Scientist: How does a nanobody grip a site that mixes polar strand backbone, greasy side chains and scattered charges? The target is the bacterial PTS system glucose-specific EIIA component, and both chains are numbered sequentially, with no antibody scheme.

Target: MSETLILKAPVSGVVYPLERVPDPVFAQKLVGDGLSVDPTDSCLRAPCAGEVIHVHPASHALTLRTAEGVEVLMHIGIDTVSMKGAGFTPRVKAGDRVETGAPLIDFDLDAVATQAKSLLTQIIITSL

Starting nanobody: QVQLQESGGGLVQAGGSLRLSCAASGGTFSNYNVGWFRQAPGKEREFVAASLKSGGSTYYADSVRGRFTISRDNAKNTVYLEMNSLKPEDTAVYYCAAIRISPDSEFYIELKFFWGQGTQVTVSS

The two are predicted to dock like this:
């Protein structure tokens, strides 16, 4: 039997291959497979329906679990943990159920662009 | 289309071990990310373990890390799940999945899952 799961881009922007992300943990797929987006807006939104299973304490990253059991990591920018939560406002917490398009994290695009190593935002399927 | 058949399930006492196998036909595992998932009665299907096609990276759910091992034998076109230190809460139908990730367009990621039919694992206390 087969089935298909569609994940929409969690931010507006230009899709960028994961292999070109300037962080070898992502580029070499050590966390999982996926893609990145060079964002043009400032709200990370749910790429599919699911349960929020983790929001990083620095609020720059979040993991969803889908009904199929797929775990999806979204990570805003590169080295953004070093901002220690500045410029990130989570709209959800672990245990929340969300639908496609629900706001997850608001972020200050200008702050990330000027302070982080890269604005590239990863969507990674970590349960592959 | 790739087709998968799981085997190796059964009844085992707590603390015991089993090795599940997943044989592929109509395609080769070397072209796929592979995962094991499980579904207990009345619960949603949950992720257990994965092996990526590139690099051979492996991932495990927290509840099984250190006890379960996923591996591939590409020559036999077979994927395994070695399960040790089994607990009653490991009781479930275990499903193998071959997973292809591809953009359908520049705006989506499409995950295509090819599931086996499942094998029952029952761990008695």
């Amino acid at each position: 039997m087969s089935e298909t799961l569609i994940l929409k881009a969690p931010v507006s922007g230009v899709v960028y291959p994961l292999e070109r992300v300037p962080d070898p943990v992502f580029a070499q797929k050590l966390v999982g497979d996926g893609l990145s987006v060079d964002p043009t807006d400032s709200c990370l939104r749910a790429p599919c329906a699911g349960e929020v299973i983790h929001v990083h304490p620095a609020s720059h990253a979040l993991t969803l679990r889908t009904a199929e059991g797929v775990e999806v990591l979204m990570h805003i920018g590169i080295d953004t943990v070093s901002m220690k939560g500045a410029g990130f406002t989570p709209r959800v917490k672990a245990g929340d159920r969300v639908e496609t398009g629900a706001p997850l994290i608001d972020f200050d695009l200008d702050a990330v662009a000027t302070q982080a190593k890269s604005l590239l935002t990863q969507i990674i399927i970590t349960s592959l | 289309q790739v087709q998968l058949q799981e085997s190796g399930g059964g009844l085992v006492q707590a603390g015991g071990s089993l090795r599940l196998s997943c044989a592929a036909s109509g395609g080769t595992f070397s072209n796929y990310n592979v995962g094991w998932f499980r579904q207990a009665p009345g619960k949603e299907r949950e992720f257990v373990a994965a092996s990526l096609k590139s690099g051979g990276s492996t991932y495990y759910a927290d509840s099984v890390r250190g006890r379960f091992t996923i591996s591939r034998d590409n020559a036999k076109n077979t994927v395994y799940l070695e399960m040790n230190s089994l607990k009653p809460e490991d009781t479930a139908v275990y499903y193998c999945a071959a997973i292809r990730i591809s953009p359908d367009s520049e705006f989506y990621i499409e995950l295509k899952f090819f599931w086996g039919q499942g094998t029952q694992v029952t761990v008695s206390s």

Colleague: It has to satisfy the polar groups it buries while fitting the nonpolar ones. All the structures and binding effects we discuss are computed predictions, with no laboratory measurement behind them.

Scientist: The first round is Glu110Asp, in CDR3. Glu110 lies against target Thr4 and Ile6.

Colleague: That is predicted to be damaging. No reliable binding arrangement emerges, so contacts cannot tell us why.

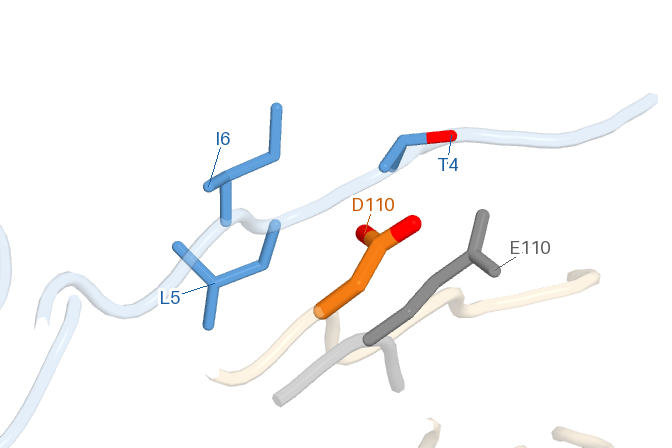
Glu110Asp beside target Thr4, Leu5 and Ile6, with the old side chain gray, the new one orange and target residues blue. Throughout, dashed lines are the polar contacts of just the one model drawn; only those that persist from model to model count as bonds in the text.

Scientist: What about Leu52Ser in CDR2, where leucine touches target Gly32 and Leu128?

Colleague: It is predicted to be tolerated, with no gain, so leucine stays. Serine makes no lasting contact, and binder Tyr59 loses some of its own. The leucine's packing seems dispensable.

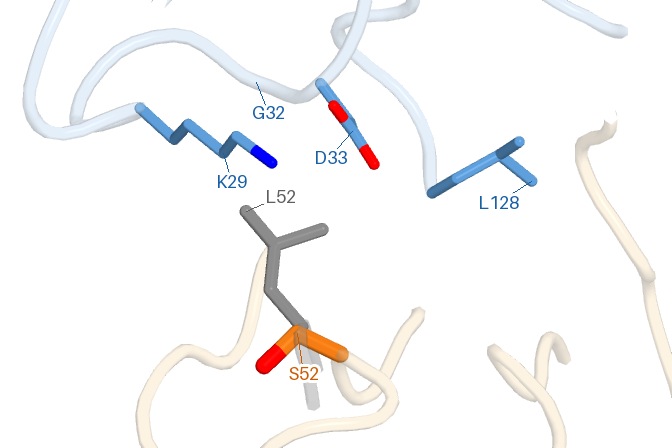
Leu52Ser with target Gly32 and Leu128.

Scientist: And Tyr108Asp in CDR3? The tyrosine rests on target Ile6.

Colleague: The replacement is predicted to be damaging, and the binder can no longer be placed with confidence. Perhaps a short carboxylate covers Ile6 poorly.

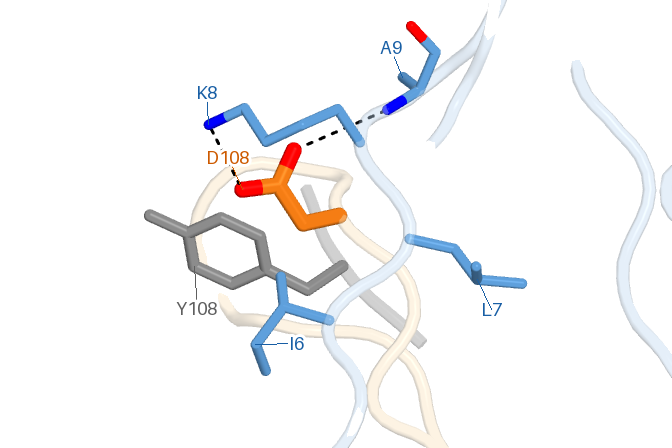
Tyr108Asp with target Ile6 and Lys8.

Scientist: Next come Ala50Met in CDR2 and Phe113His in CDR3. Ala50 touches target Leu128, while Phe113 meets target Glu3 and Val70 and pairs its backbone with Glu3.

Colleague: Together they are predicted to be damaging, leaving no dependable complex. Crowding by methionine or the polarity of histidine could be responsible.

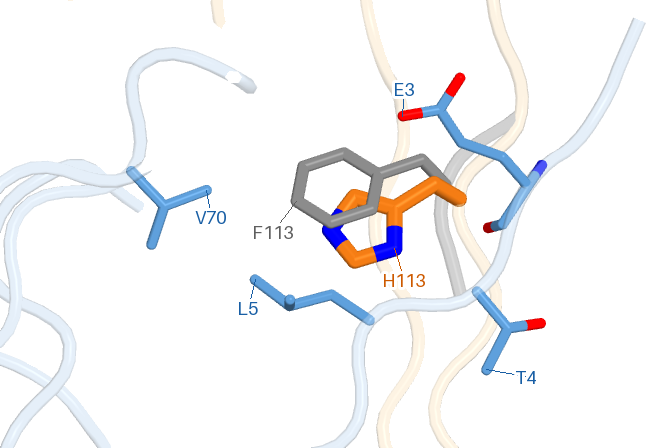
Phe113His, overlaid on the earlier design's pose, with target Glu3 and Val70.

Scientist: Still on the starting design, what of Ser105Tyr with Phe107Gly in CDR3? Ser105 has no stable contact, and Phe107 only grazes target Leu7, Lys8 and Ala9.

Colleague: This pair is predicted to be strongly advantageous and gives the best design so far. Gly107 forms a backbone hydrogen bond with target Ala9, Tyr105 brushes target Val15, and framework Arg45 gains a salt bridge to target Glu3. Shedding a poorly used ring may let the loop extend its strand pairing, though neither replacement is tested alone.

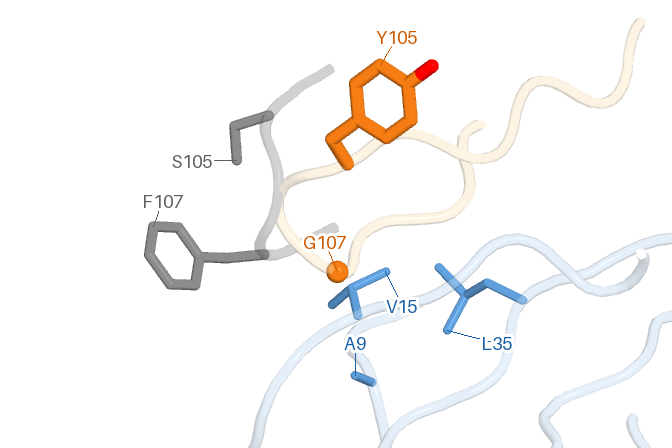
Phe107Gly and Ser105Tyr with target Ala9, Val15 and Leu35.

Scientist: Then Pro103Trp, also in CDR3? Proline sits against target Gly34 and Leu35.

Colleague: It is predicted to be advantageous and is carried forward. Tryptophan spans target Val15, Pro17 and Leu35, and binder Tyr105 settles onto Val15. The broad ring probably buries more of this hydrophobic patch.

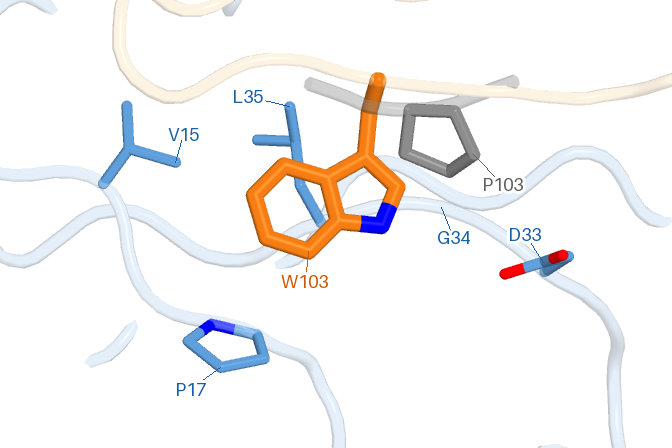
Pro103Trp with target Val15, Pro17 and Leu35.

Scientist: How does Leu111Ile fare? This CDR3 leucine pairs its backbone with target Leu5 and touches target Val70 and Ile125.

Colleague: The prediction is that it is tolerated, and leucine remains. Isoleucine keeps the hydrogen bond and contacts target Leu5, Leu7 and Ile125, apparently trading one greasy fit for another.

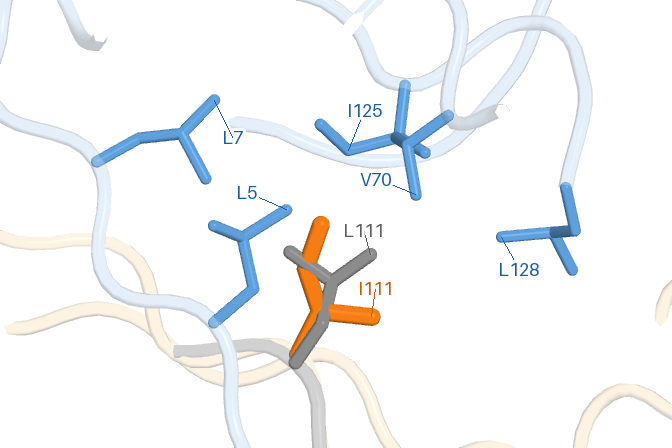
Leu111Ile with target Leu5, Leu7, Val70 and Ile125.

Scientist: What about Leu52Arg with Ile99Val in CDR3? Both old residues touch target Leu128.

Colleague: Predicted to be advantageous, these make the new best design so far. Both positions still contact Leu128, and Arg52 adds hydrogen bonds to the backbone of target Thr126 and Leu128. Arginine's long reach and donor groups plausibly suit those carbonyls, but valine may contribute too.

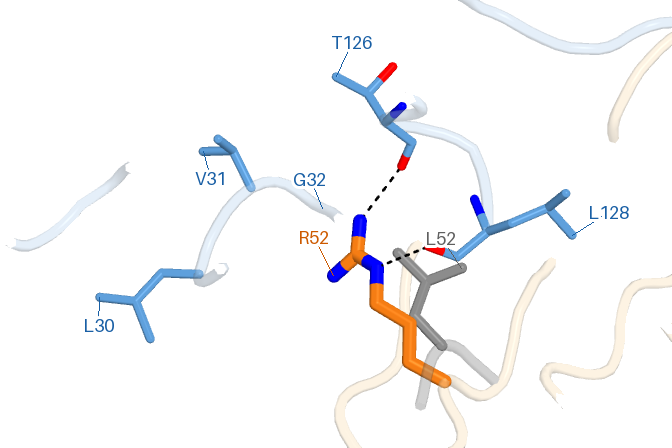
Leu52Arg with target Val31, Thr126 and Leu128.

Scientist: Now Ile109Ser in CDR3. Ile109 pairs its backbone with target Leu7 and nestles among target Leu7, Leu35 and Ile123.

Colleague: That one is predicted to be severely damaging. The hydrogen bond survives, but the packing vanishes and binder Trp103 leaves target Val15 and Pro17. Backbone pairing here seems to need a hydrophobic anchor.

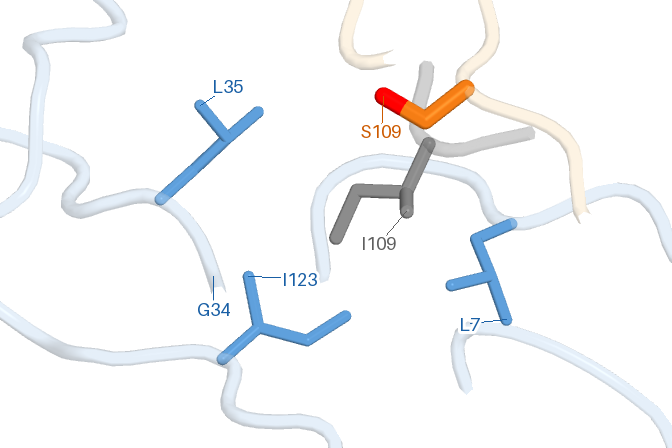
Ile109Ser with target Leu7, Leu35 and Ile123.

Scientist: And Arg100Leu with Asp104Glu, both in CDR3? Arg100 has no persistent target contact, and Asp104 skims target Val15 and Leu35.

Colleague: The predicted effect is damaging. Neither new residue holds the target, while binder Ile101 loses target Asp33 and binder Trp103 loses target Val15. One or both old residues may help shape the loop.

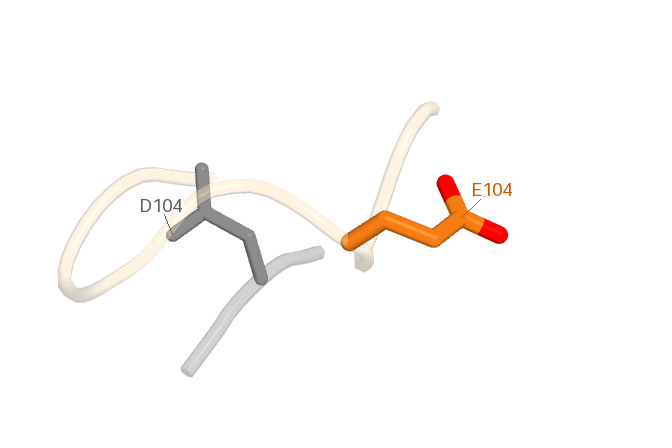
Asp104Glu, with no target residue near enough to draw.

Scientist: What happens with Tyr105Leu and Gly107Ile? Tyr105 covers target Val15, and Gly107 bonds to the backbone of target Ala9.

Colleague: They are predicted to be heavily damaging. Ile107 retains that bond, but Leu105 finds no steady partner and binder Trp103 also slips off Val15. Either losing the ring or stiffening the loop could explain it.

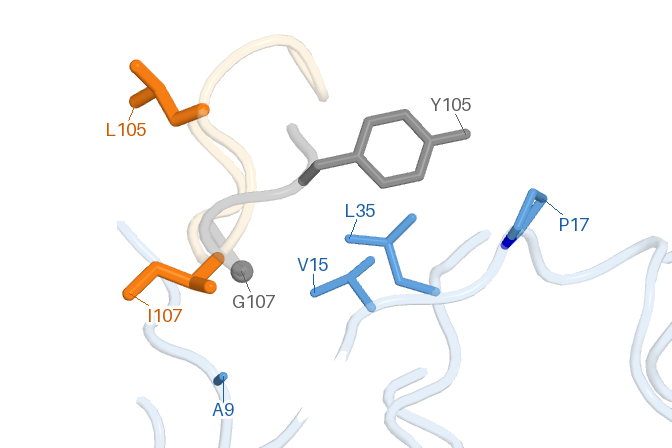
Gly107Ile and Tyr105Leu with target Ala9, Val15 and Pro17.

Scientist: The next round combines Trp103Pro and Glu110Ile. Trp103 covers target Val15, Pro17 and Leu35, and Glu110 meets target Thr4 and Ile6.

Colleague: The combination is predicted to be tolerated and is not kept. Pro103 touches target Gly34 and Leu35, Ile110 grazes target Thr4 and Leu5, and binder Tyr105 reaches Pro17, possibly compensating for the missing tryptophan.

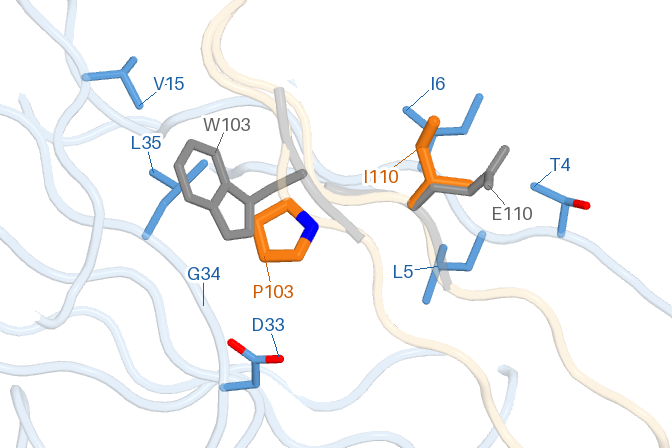
Trp103Pro and Glu110Ile with target Thr4, Ile6, Val15 and Leu35.

Scientist: How about Arg52Asn with Tyr105Phe? Arg52 hydrogen bonds to target Thr126 and Leu128, and Tyr105 lies on target Val15.

Colleague: This pair is predicted to be damaging. Asn52 touches Leu128 without those bonds, whereas Phe105 keeps Val15. Asparagine's shorter reach is the likelier cause, although the lost hydroxyl could matter.

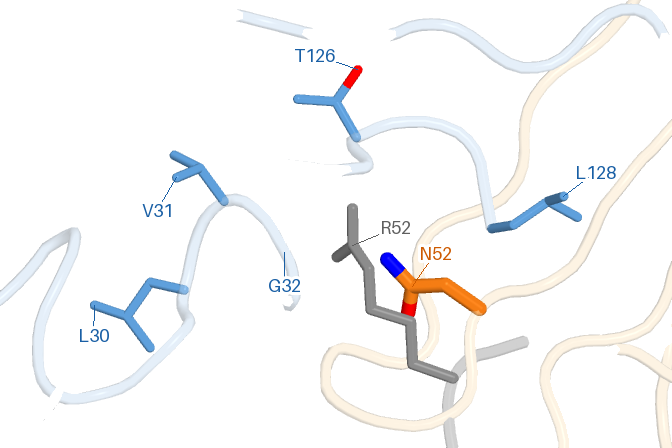
Arg52Asn with target Thr126 and Leu128.

Scientist: And Trp103Pro with Tyr108Glu? Trp103 sits on its hydrophobic patch, and Tyr108 now touches target Ile6 and Lys8.

Colleague: They are predicted to be tolerated, leaving the best design so far unchanged. Proline keeps only target Leu35, while Glu108 contacts Ile6 and forms a salt bridge with Lys8, perhaps offsetting the loss. Glutamate may reach where aspartate could not, though the surrounding design also differs.

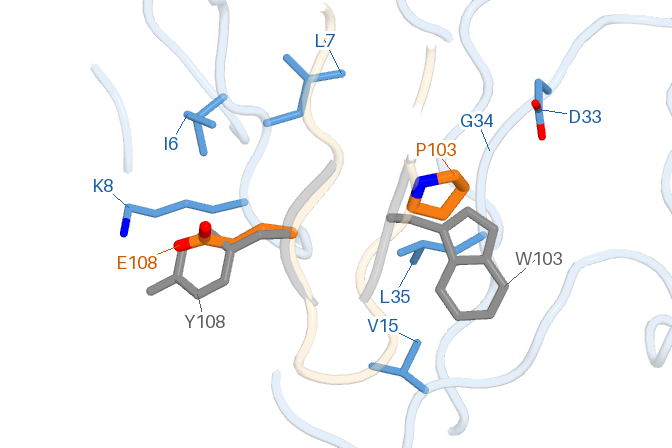
Tyr108Glu and Trp103Pro with target Ile6, Lys8 and Leu35.

Scientist: What of Asn33Asp in the binder's CDR1? The asparagine leans on target Leu128.

Colleague: It is predicted to be advantageous and is kept. The aspartate hardly meets Leu128, but binder Tyr59 gains a hydrogen bond to that residue's backbone, and binder Arg52 gains contact with target Val31. The benefit looks indirect, perhaps through the new charge positioning Arg52.

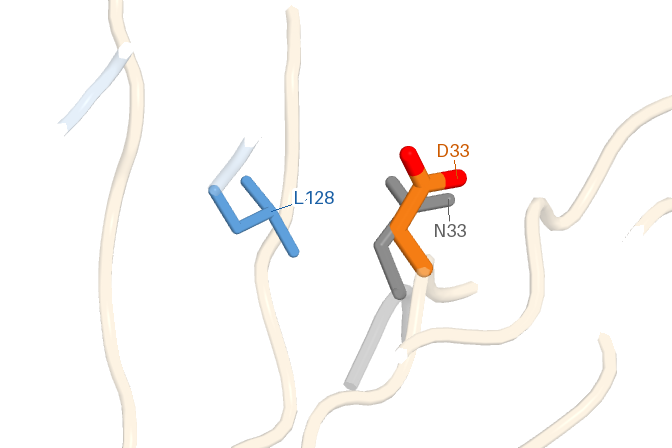
Binder Asn33Asp with target Leu128.

Scientist: Which design is best overall?

Colleague: The one carrying Asn33Asp, Leu52Arg, Ile99Val, Pro103Trp, Ser105Tyr and Phe107Gly. Together they are predicted to be strongly advantageous over the start, with a confidently modelled interface.

Final nanobody: QVQLQESGGGLVQAGGSLRLSCAASGGTFSNYDVGWFRQAPGKEREFVAASRKSGGSTYYADSVRGRFTISRDNAKNTVYLEMNSLKPEDTAVYYCAAVRISWDYEGYIELKFFWGQGTQVTVSS

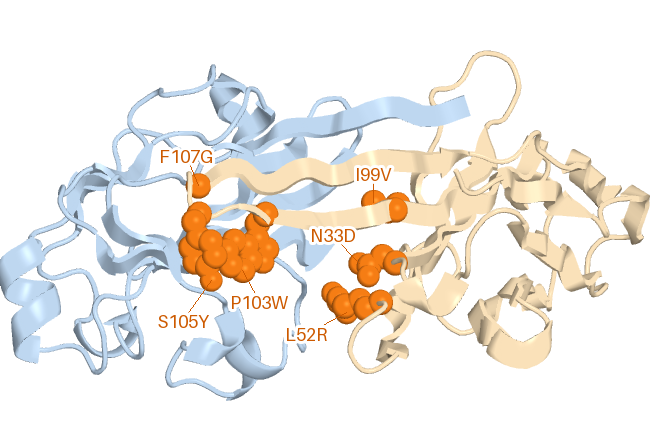
The final complex, with the target pale blue, the binder pale orange and side chains that differ from the start as orange spheres.

Scientist: So what does this target want from a binder?

Colleague: The predictions favor an added strand, with binder residues 107, 109, 111, 113 and 115 pairing along target Ala9, Leu7, Leu5, Glu3 and Met1. That strand wants a hydrophobic anchor at 109 and accepts leucine or isoleucine at 111. Nearby, they favor Gly107 together with Tyr105, and Trp103 over target Val15, Pro17 and Leu35, although proline serves in some combinations. At the target's C-terminal end, they favor Arg52 bonding to backbone, in the final model at target Val31 and Thr126, accompanied by binder Asp33.

They argue against serine at 109 and aspartate at 108 or 110. From paired replacements, they also discourage Leu105 with Ile107, Asn52 with Phe105, Met50 with His113, and Leu100 with Glu104, even though that last pair occupies positions with almost no target contact.